A binder to this site on dihydrodipicolinate reductase from Nitratireductor sp. faced a mixed chemical problem. Nonpolar side chains on strands and loops lay among charged residues and exposed backbone, so covering them meant accommodating their polar neighbours too.

Target sequence: MWIIRVLTFWLLGTSSLMAAALSEPEMRTVLSGNSIISPDFGCVYYDPSGKSVSVIRSGEKFDGRWIIKDGLYYSNGQCGLTGCTLDGEWPSFTFNRTDGGYTQPVIVIKGNYCEKDGIVS

Starting binder, a helical miniprotein of 89 residues: QPVEDYDYEELMRNPELAEEILNEYADSPQMPLLVNYLVDKLLEKMAAGEETADVRRVQRIVQRFRDRHGLSGDGLAEALAAQRRREQQ

In silico complex, binder last:
Amino acid sequence: MWIIRVLTFWLLGTSSLMAAALSEPEMRTVLSGNSIISPDFGCVYYDPSGKSVSVIRSGEKFDGRWIIKDGLYYSNGQCGLTGCTLDGEWPSFTFNRTDGGYTQPVIVIKGNYCEKDGIVS
Amino acid sequence: QPVEDYDYEELMRNPELAEEILNEYADSPQMPLLVNYLVDKLLEKMAAGEETADVRRVQRIVQRFRDRHGLSGDGLAEALAAQRRREQQ
């Protein structure tokens, strides 16, 4: 009876890797030149220079900075000066602050999505 | 003293003074702007690899202050937006 093969297959299929934090180069590839969106804060664009633009839900814009250092992301936002890991796979990621005090799912979009005019017909 | 007139480079070398100024402004309408200038300077120092012991101490002071006053993210952006609107009235 092939039930044993099915159970063996399930055990092999449950060998899920806990998503490791992105390496520093991986995090740069994901963020640099791209945007994140979240229902909790709106949108952030990451200029490759290390500058950022946040657009909150009202449409107001705020200039900021973003840094990746020693595998951690820092910014004017909630990751702040404590730092976050970035976990997940394109386009869906989660920022996790190292003190456990902040978790933020985000979607990454190529380019400066935050300031892109929508064309609606 | 206007918060934009502080020498933030000097504050990176003097954690006790930075903390004293933060506490002085804790109930001021200018507190979010002060915090934002400090965060911006700290991020600049981190980017430049200039994280001395004093800079790391200022970093901890500022981050703890942000958490205590609800300025660790959207709270800071909303406070800055409110200040901007007041200045335009």

All structures and binding outcomes here were computed, and none was tested by experiment.

In the starting model, binder helix 3 lay against target Arg65, Ile67 and Tyr74, helix 4 met the loop bearing target Leu81, and helix 5 reached target Phe41, Glu60 and Phe62. Each variant was made from the parent sequence, meaning the best design up to that point.

## Variant 1

Leucine 43 to alanine, arginine 66 to alanine, aspartate 74 to glutamate and leucine 76 to tyrosine together made predicted binding much weaker. No reliable bound arrangement emerged. Binder Leu43 had nestled among target Arg65, Ile67, Tyr74, Ser75, Asn76 and Leu81, so shortening it plausibly left a cavity, although the other mutations may have contributed. The parent sequence was kept.

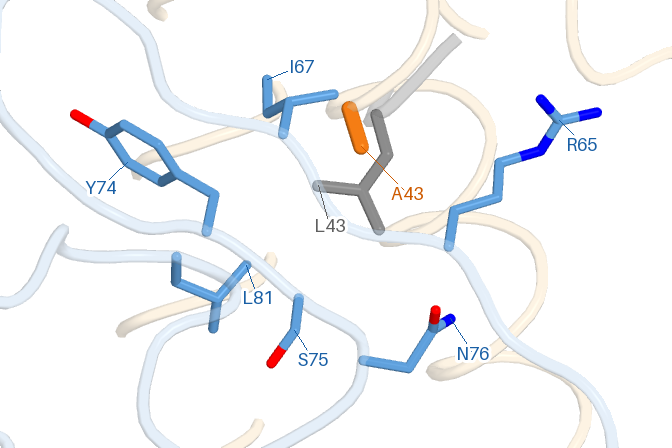
Leucine 43 (gray) to alanine (orange), with target residues including Ile67, Tyr74 and Leu81 in blue. In every panel, a dashed line is a polar contact in that particular model; some don't hold up in repeat predictions, and the text doesn't count them.

## Variant 2

With leucine 42 to glutamate, glutamate 44 to lysine, methionine 46 to phenylalanine and glutamine 63 to alanine, predicted affinity fell. Binder Lys44 faced target Arg65 with a like charge where a salt bridge had been. Binder positions 42 and 63 largely lost hold of target Leu81. The new phenylalanine reached more target residues than methionine had, but apparently could not compensate, and the variant was dropped.

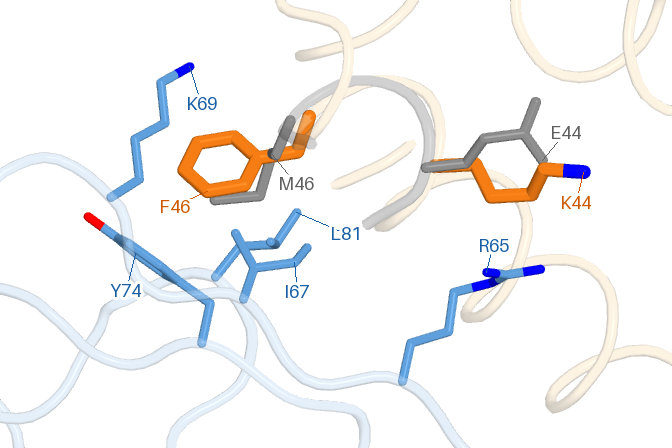
Methionine 46 to phenylalanine and glutamate 44 to lysine, with target Arg65, Ile67, Lys69, Tyr74 and Leu81.

## Variant 3

Combining leucine 43 to methionine, valine 62 to isoleucine, aspartate 74 to tyrosine and alanine 81 to tyrosine weakened predicted binding. The methionine kept most of leucine's neighbours but lost target Asn76, and the isoleucine lost target Leu81. Binder Tyr81 lay against target Ile56, Ser58 and Glu60 instead of Phe62. Even conservative replacements seemed to disturb the fit, and none was retained.

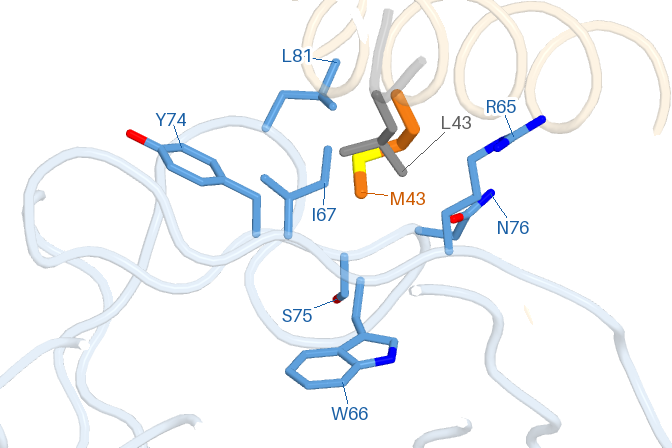
Leucine 43 to methionine, among target Arg65, Ile67, Tyr74, Asn76 and Leu81.

## Variant 4

Glutamate 44 to histidine with arginine 85 to asparagine lowered predicted affinity. These removed salt bridges to target Arg65 and Glu60, respectively. Binder Arg84 took up a bridge to target Glu60 but lost its hydrogen bond to the target Lys61 backbone. Poorer charge pairing was a likely cause, and the parent sequence stood.

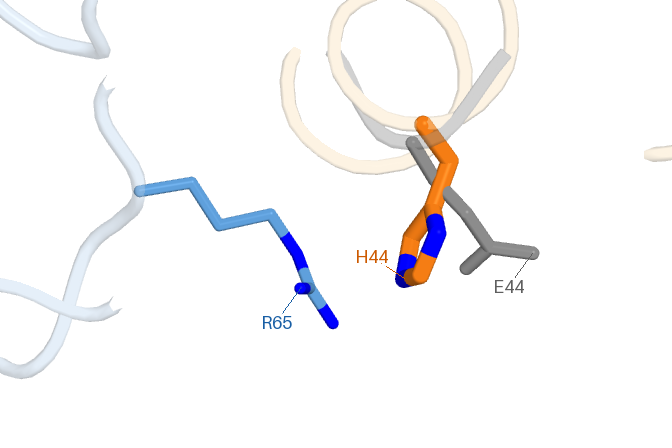
Glutamate 44 to histidine, beside target Arg65.

## Variant 5

The single mutation glutamine 63 to aspartate gave weaker predicted binding and was discarded. Glutamine had rested against target Leu81 and hydrogen bonded to its backbone, whereas aspartate only grazed the loop. Aspartate is shorter and normally cannot donate a side-chain hydrogen bond, which probably explained the loss.

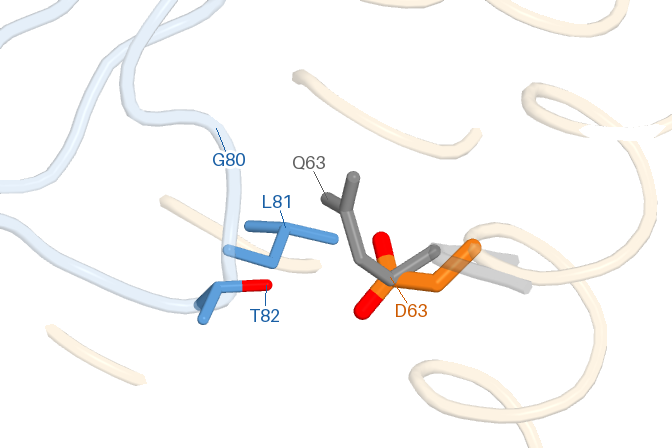
Glutamine 63 to aspartate, near target Gly80, Leu81 and Thr82.

## Variant 6

Aspartate 40 to threonine left predicted affinity about the same. A salt bridge with target Arg65 gave way to a hydrogen bond with target Asn76. The exchange may have been roughly even, particularly with binder Glu44 still paired to that arginine. The parent sequence kept its aspartate.

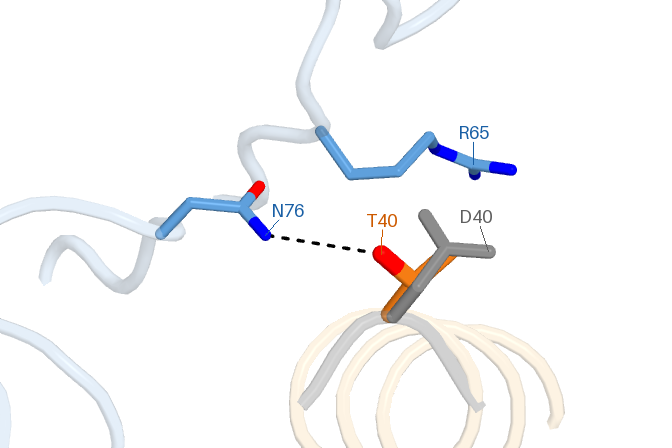
Aspartate 40 to threonine, with target Arg65 and Asn76.

## Variant 7

After glutamine 59 to leucine, glutamine 63 to tryptophan, glycine 73 to tyrosine and arginine 84 to tyrosine, predicted affinity fell sharply. The binder could no longer be placed with confidence, and the variant was set aside. Both glutamines had hydrogen bonded to the backbone of target Leu81, and the arginine to that of target Lys61. Lost bonds, added bulk or both could have been responsible.

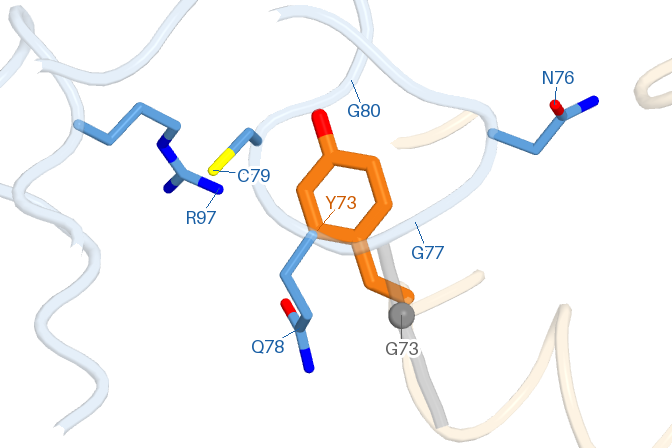
Glycine 73 to tyrosine, with target Asn76 through Gly80 and Arg97.

## Variant 8

Histidine 69 to asparagine made no appreciable difference to predicted binding. Neither side chain at this helix 4 position touched the target consistently, so there was presumably little to gain or lose. The mutation was not carried forward.

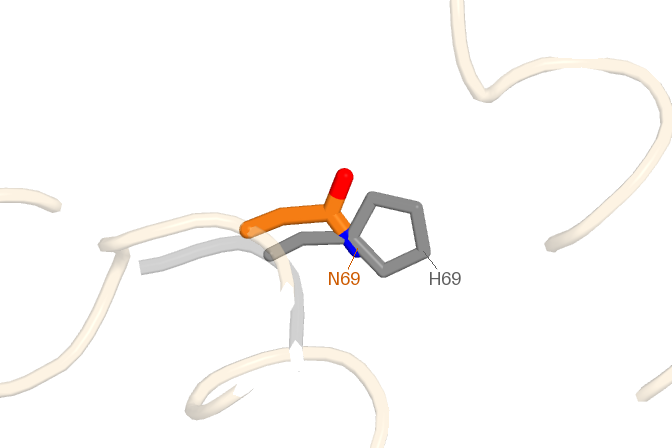
Histidine 69 to asparagine, with no target residue near enough to draw.

## Variant 9

With asparagine 36 to aspartate, arginine 57 to glutamate, isoleucine 61 to arginine and alanine 77 to histidine, predicted affinity rose. Binder Ala77 had scarcely reached target Ile56 and Phe62, whereas the histidine ring rested on both. Binder positions 57 and 61 made no lasting contact, and position 36 only brushed target Asn76. Better cover of the nonpolar patch was a plausible cause, though not isolated, and binder Arg84 also gained a salt bridge to target Glu60. All four mutations entered the parent sequence.

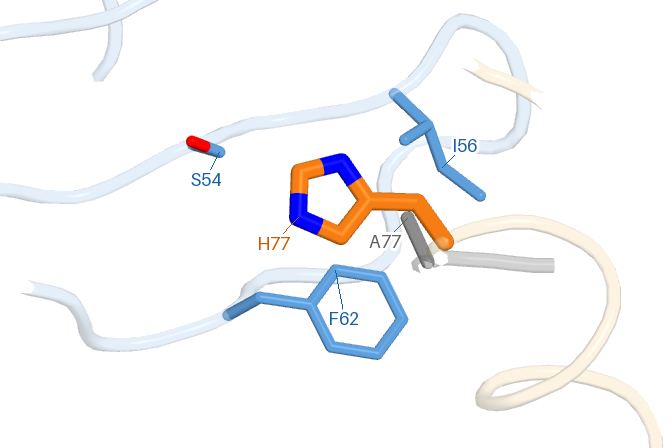
Alanine 77 to histidine, with target Ser54, Ile56 and Phe62.

## Variant 10

Alanine 47 to phenylalanine plus alanine 81 to methionine made predicted binding far weaker. The phenylalanine met target Ile67, as alanine already had. The methionine lay against target Glu60, while binder Arg84 lost its bonds to target Glu60 and Lys61. Added bulk may have displaced that arginine, and both alanines were kept.

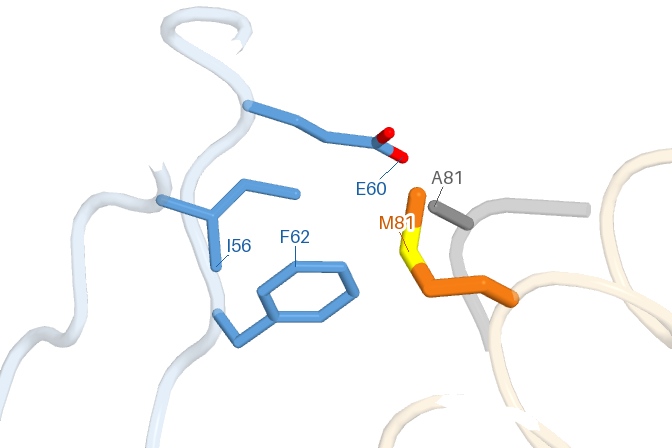
Alanine 81 to methionine, near target Ile56, Glu60 and Phe62.

## Variant 11

Glycine 73 to threonine and leucine 80 to aspartate caused a large fall in predicted affinity. The binder shifted, and although its Thr73 gained a backbone hydrogen bond to target Gln78, its positions 77 and 80 both left target Phe62. A carboxylate is costly to bury against an aromatic face, which may have driven the movement. Neither mutation was adopted.

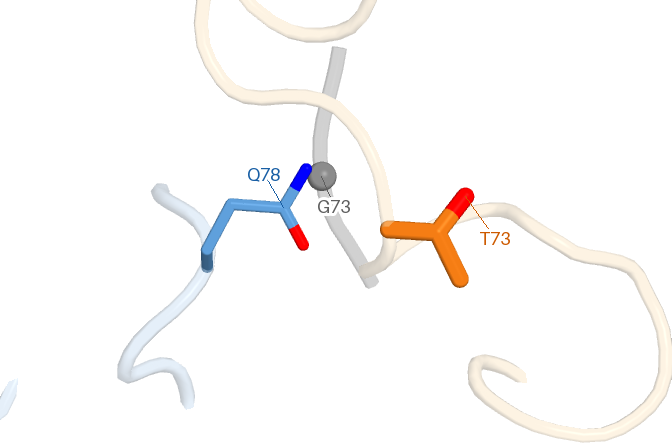
Glycine 73 to threonine beside target Gln78, with the old binder superimposed on the new pose.

## Variant 12

Methionine 46 to tyrosine, alone, greatly weakened predicted binding. Methionine had fitted against target Ile67 and Tyr74; tyrosine instead met target Leu81 and made a backbone hydrogen bond to target Lys69. Meanwhile, binder Val39 and Val62 lost their packing on target Leu81, and binder Gln63 its hydrogen bond there. The rigid ring apparently disrupted a shared contact, so methionine stayed.

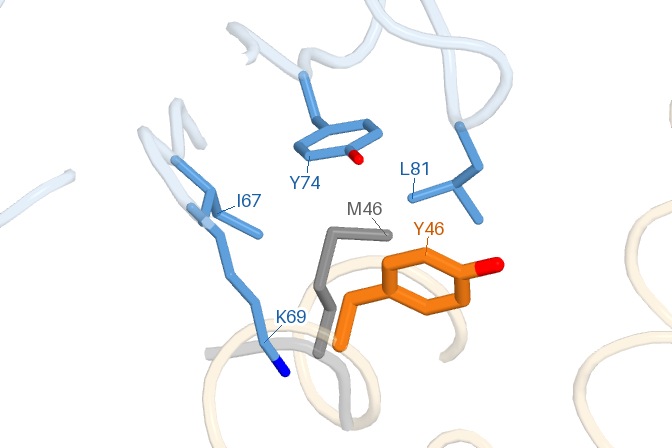
Methionine 46 to tyrosine, among target Ile67, Lys69, Tyr74 and Leu81.

## Variant 13

Glutamate 44 to aspartate, valine 62 to leucine, arginine 66 to asparagine and alanine 81 to lysine together reduced predicted affinity. The first two preserved their contacts, but asparagine lost arginine's hydrogen bonds to the backbone of target Asn76 and Gly77. The lysine lay against target Glu60, whose salt bridge with binder Arg85 disappeared. New hydrogen bonds formed elsewhere, leaving the cause uncertain. The parent sequence was unchanged.

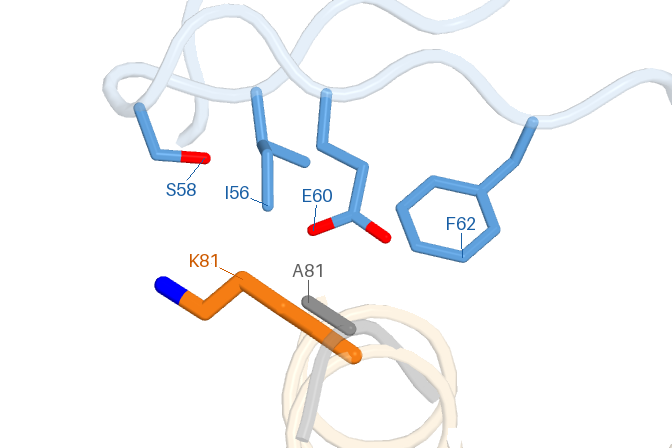
Alanine 81 to lysine, with target Ile56, Ser58, Glu60 and Phe62.

## Variant 14

On mutation of leucine 80 to tryptophan, predicted binding was weaker. Tryptophan still covered target Phe62, but binder His77 lost target Ile56 and binder Ala47 lost target Ile67. The larger ring probably altered how the helices sat, and leucine was retained.

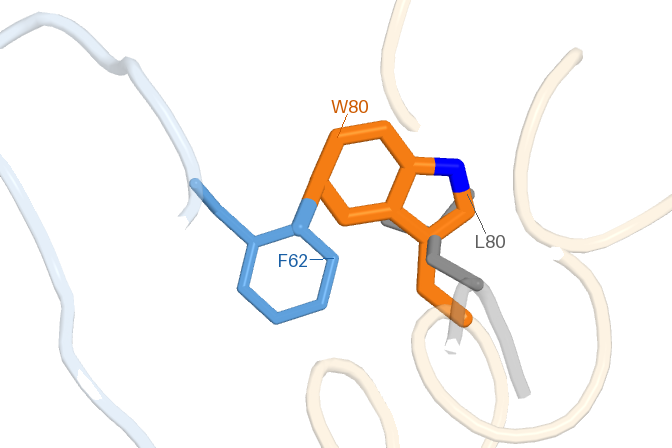
Leucine 80 to tryptophan, beside target Phe62.

## Variant 15

Arginine 66 to methionine raised predicted affinity and joined the parent sequence. The hydrogen bonds to the backbone of target Asn76 and Gly77 vanished, and methionine made no persistent contact, although binder Gln63 gained a bond to the target Thr82 backbone. These contacts did not fully explain the gain. Alanine and asparagine here had appeared only alongside other mutations, so whether the benefit was specific to methionine remained unknown.

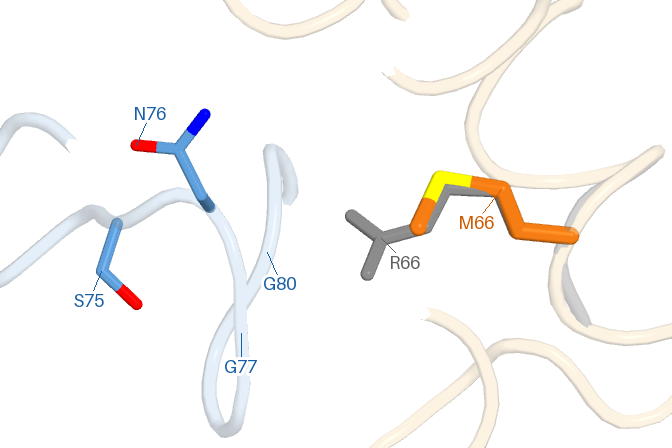
Arginine 66 to methionine, near target Ser75, Asn76, Gly77 and Gly80.

## Variant 16

With leucine 43 to methionine, glutamine 63 to leucine, glutamate 78 to valine and alanine 81 to histidine, predicted affinity fell steeply. Binder Leu63 touched target Leu81 but could not replace glutamine's hydrogen bonds to that loop, and binder Met43 again missed target Asn76. These losses probably outweighed the histidine's new hydrogen bond to target Glu60. The variant was discarded.

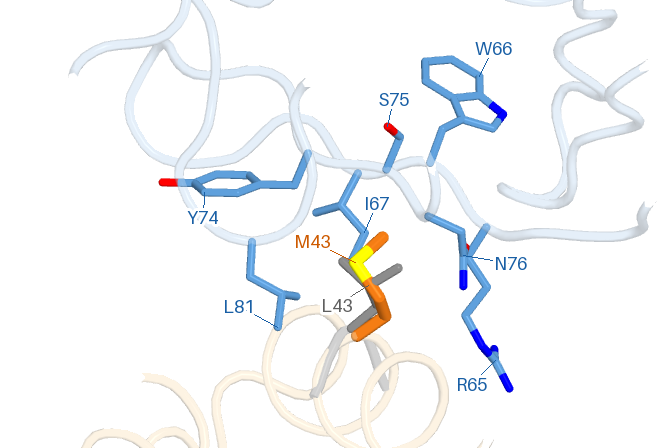
Leucine 43 to methionine, with target Arg65, Ile67, Tyr74, Asn76 and Leu81.

## Variant 17

Methionine 46 to glutamine, glycine 73 to proline, aspartate 74 to phenylalanine and arginine 84 to valine gave much weaker predicted binding. The glutamine hardly reached target Ile67 and Tyr74, the phenylalanine left target Phe41, and the valine lost arginine's hold on target Glu60, Lys61 and Phe62. Proline's new packing against target Tyr102 seemed small compensation, and the parent sequence was kept.

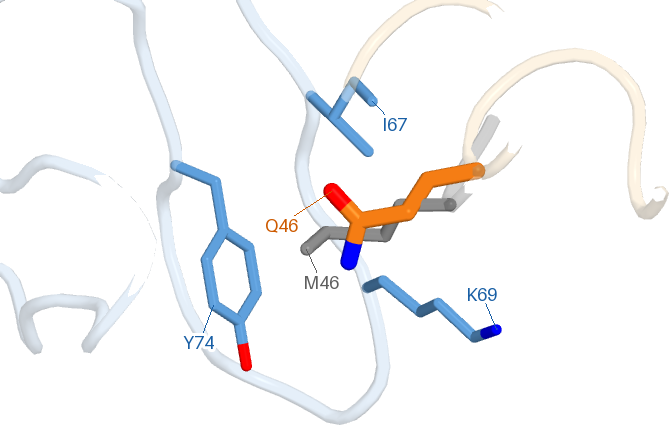
Methionine 46 to glutamine, near target Ile67, Lys69 and Tyr74.

## Variant 18

Leucine 33 to glutamate with leucine 42 to valine strengthened predicted binding, and both were carried forward. The smaller valine still rested on target Leu81, while binder position 33 had no regular partner before or after. Binder Asp36 gained a hydrogen bond to target Asn76. Helix 3 may have settled more favorably, but neither mutation could be credited alone.

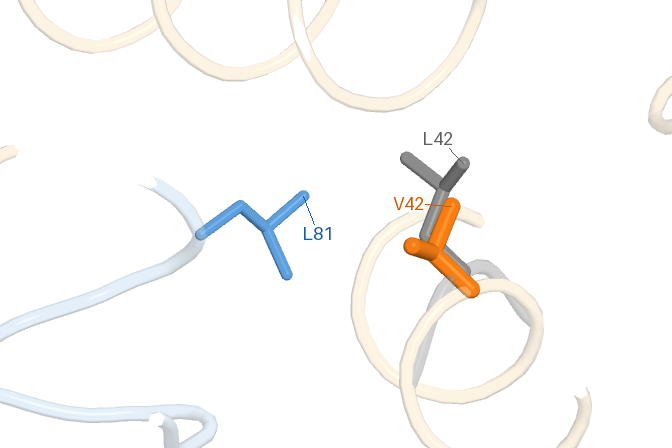
Leucine 42 to valine, beside target Leu81.

## Variant 19

After glutamate 51 to glutamine, predicted affinity was essentially unchanged. The neutral amide lost the salt bridge to target Lys69, suggesting that this pair contributed little, as is common for charges on flexible loops. The glutamate stayed.

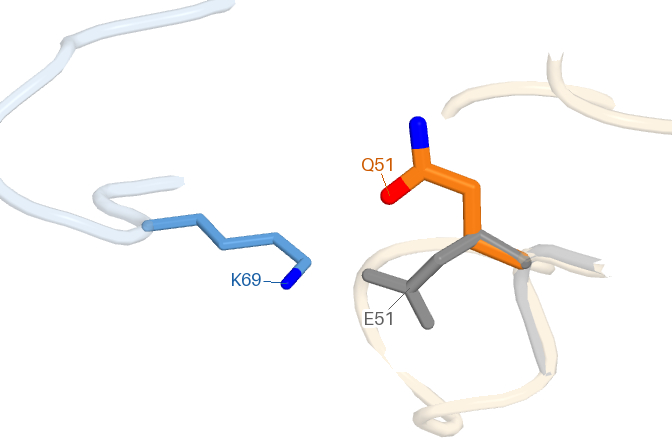
Glutamate 51 to glutamine, beside target Lys69.

## The resulting design

The best design was variant 18, with far stronger predicted binding than the start. It carried leucine 33 to glutamate, asparagine 36 to aspartate, leucine 42 to valine, arginine 57 to glutamate, isoleucine 61 to arginine, arginine 66 to methionine and alanine 77 to histidine.

Final sequence: QPVEDYDYEELMRNPELAEEILNEYADSPQMPELVDYLVDKVLEKMAAGEETADVREVQRRVQRFMDRHGLSGDGLHEALAAQRRREQQ

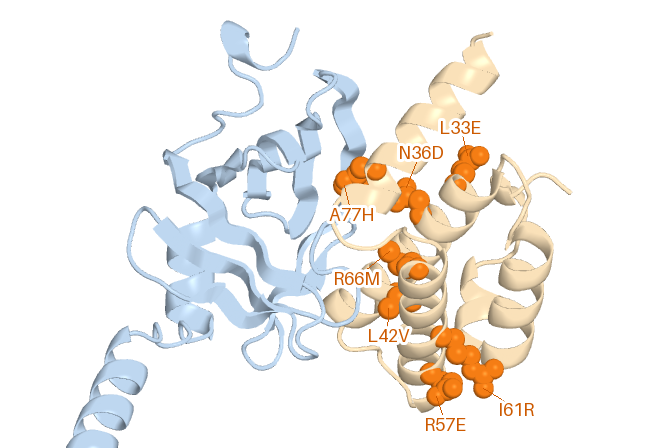
The final complex, with the target pale blue, the binder pale orange and side chains that differ from the start as orange spheres.

The predictions favored moderately sized nonpolar side chains on the patch formed by target Ile67, Tyr74 and Leu81: binder Leu43 and Met46, supported by valines at 39, 42 and 62. Over target Ile56 and Phe62, they favored binder His77 and Leu80, with methionine preferred to arginine at binder position 66 on the neighbouring helix.

Around these patches, the favored designs offered hydrogen bond donors to the target backbone from binder Gln59, Gln63 and Arg84. They also paired an acid at binder position 44 with target Arg65, and binder Arg85 with target Glu60. The salt bridges from binder positions 40 and 51 each appeared replaceable.

Single mutations argued against tyrosine at binder position 46, aspartate at 63 and tryptophan at 80. Combined mutations suggested, less certainly, avoiding replacement of binder Leu43, a charge at 42 or 80, and extra bulk at 47 or 81. Overall, the predictions favored side chains that fitted without costing their neighbours a contact.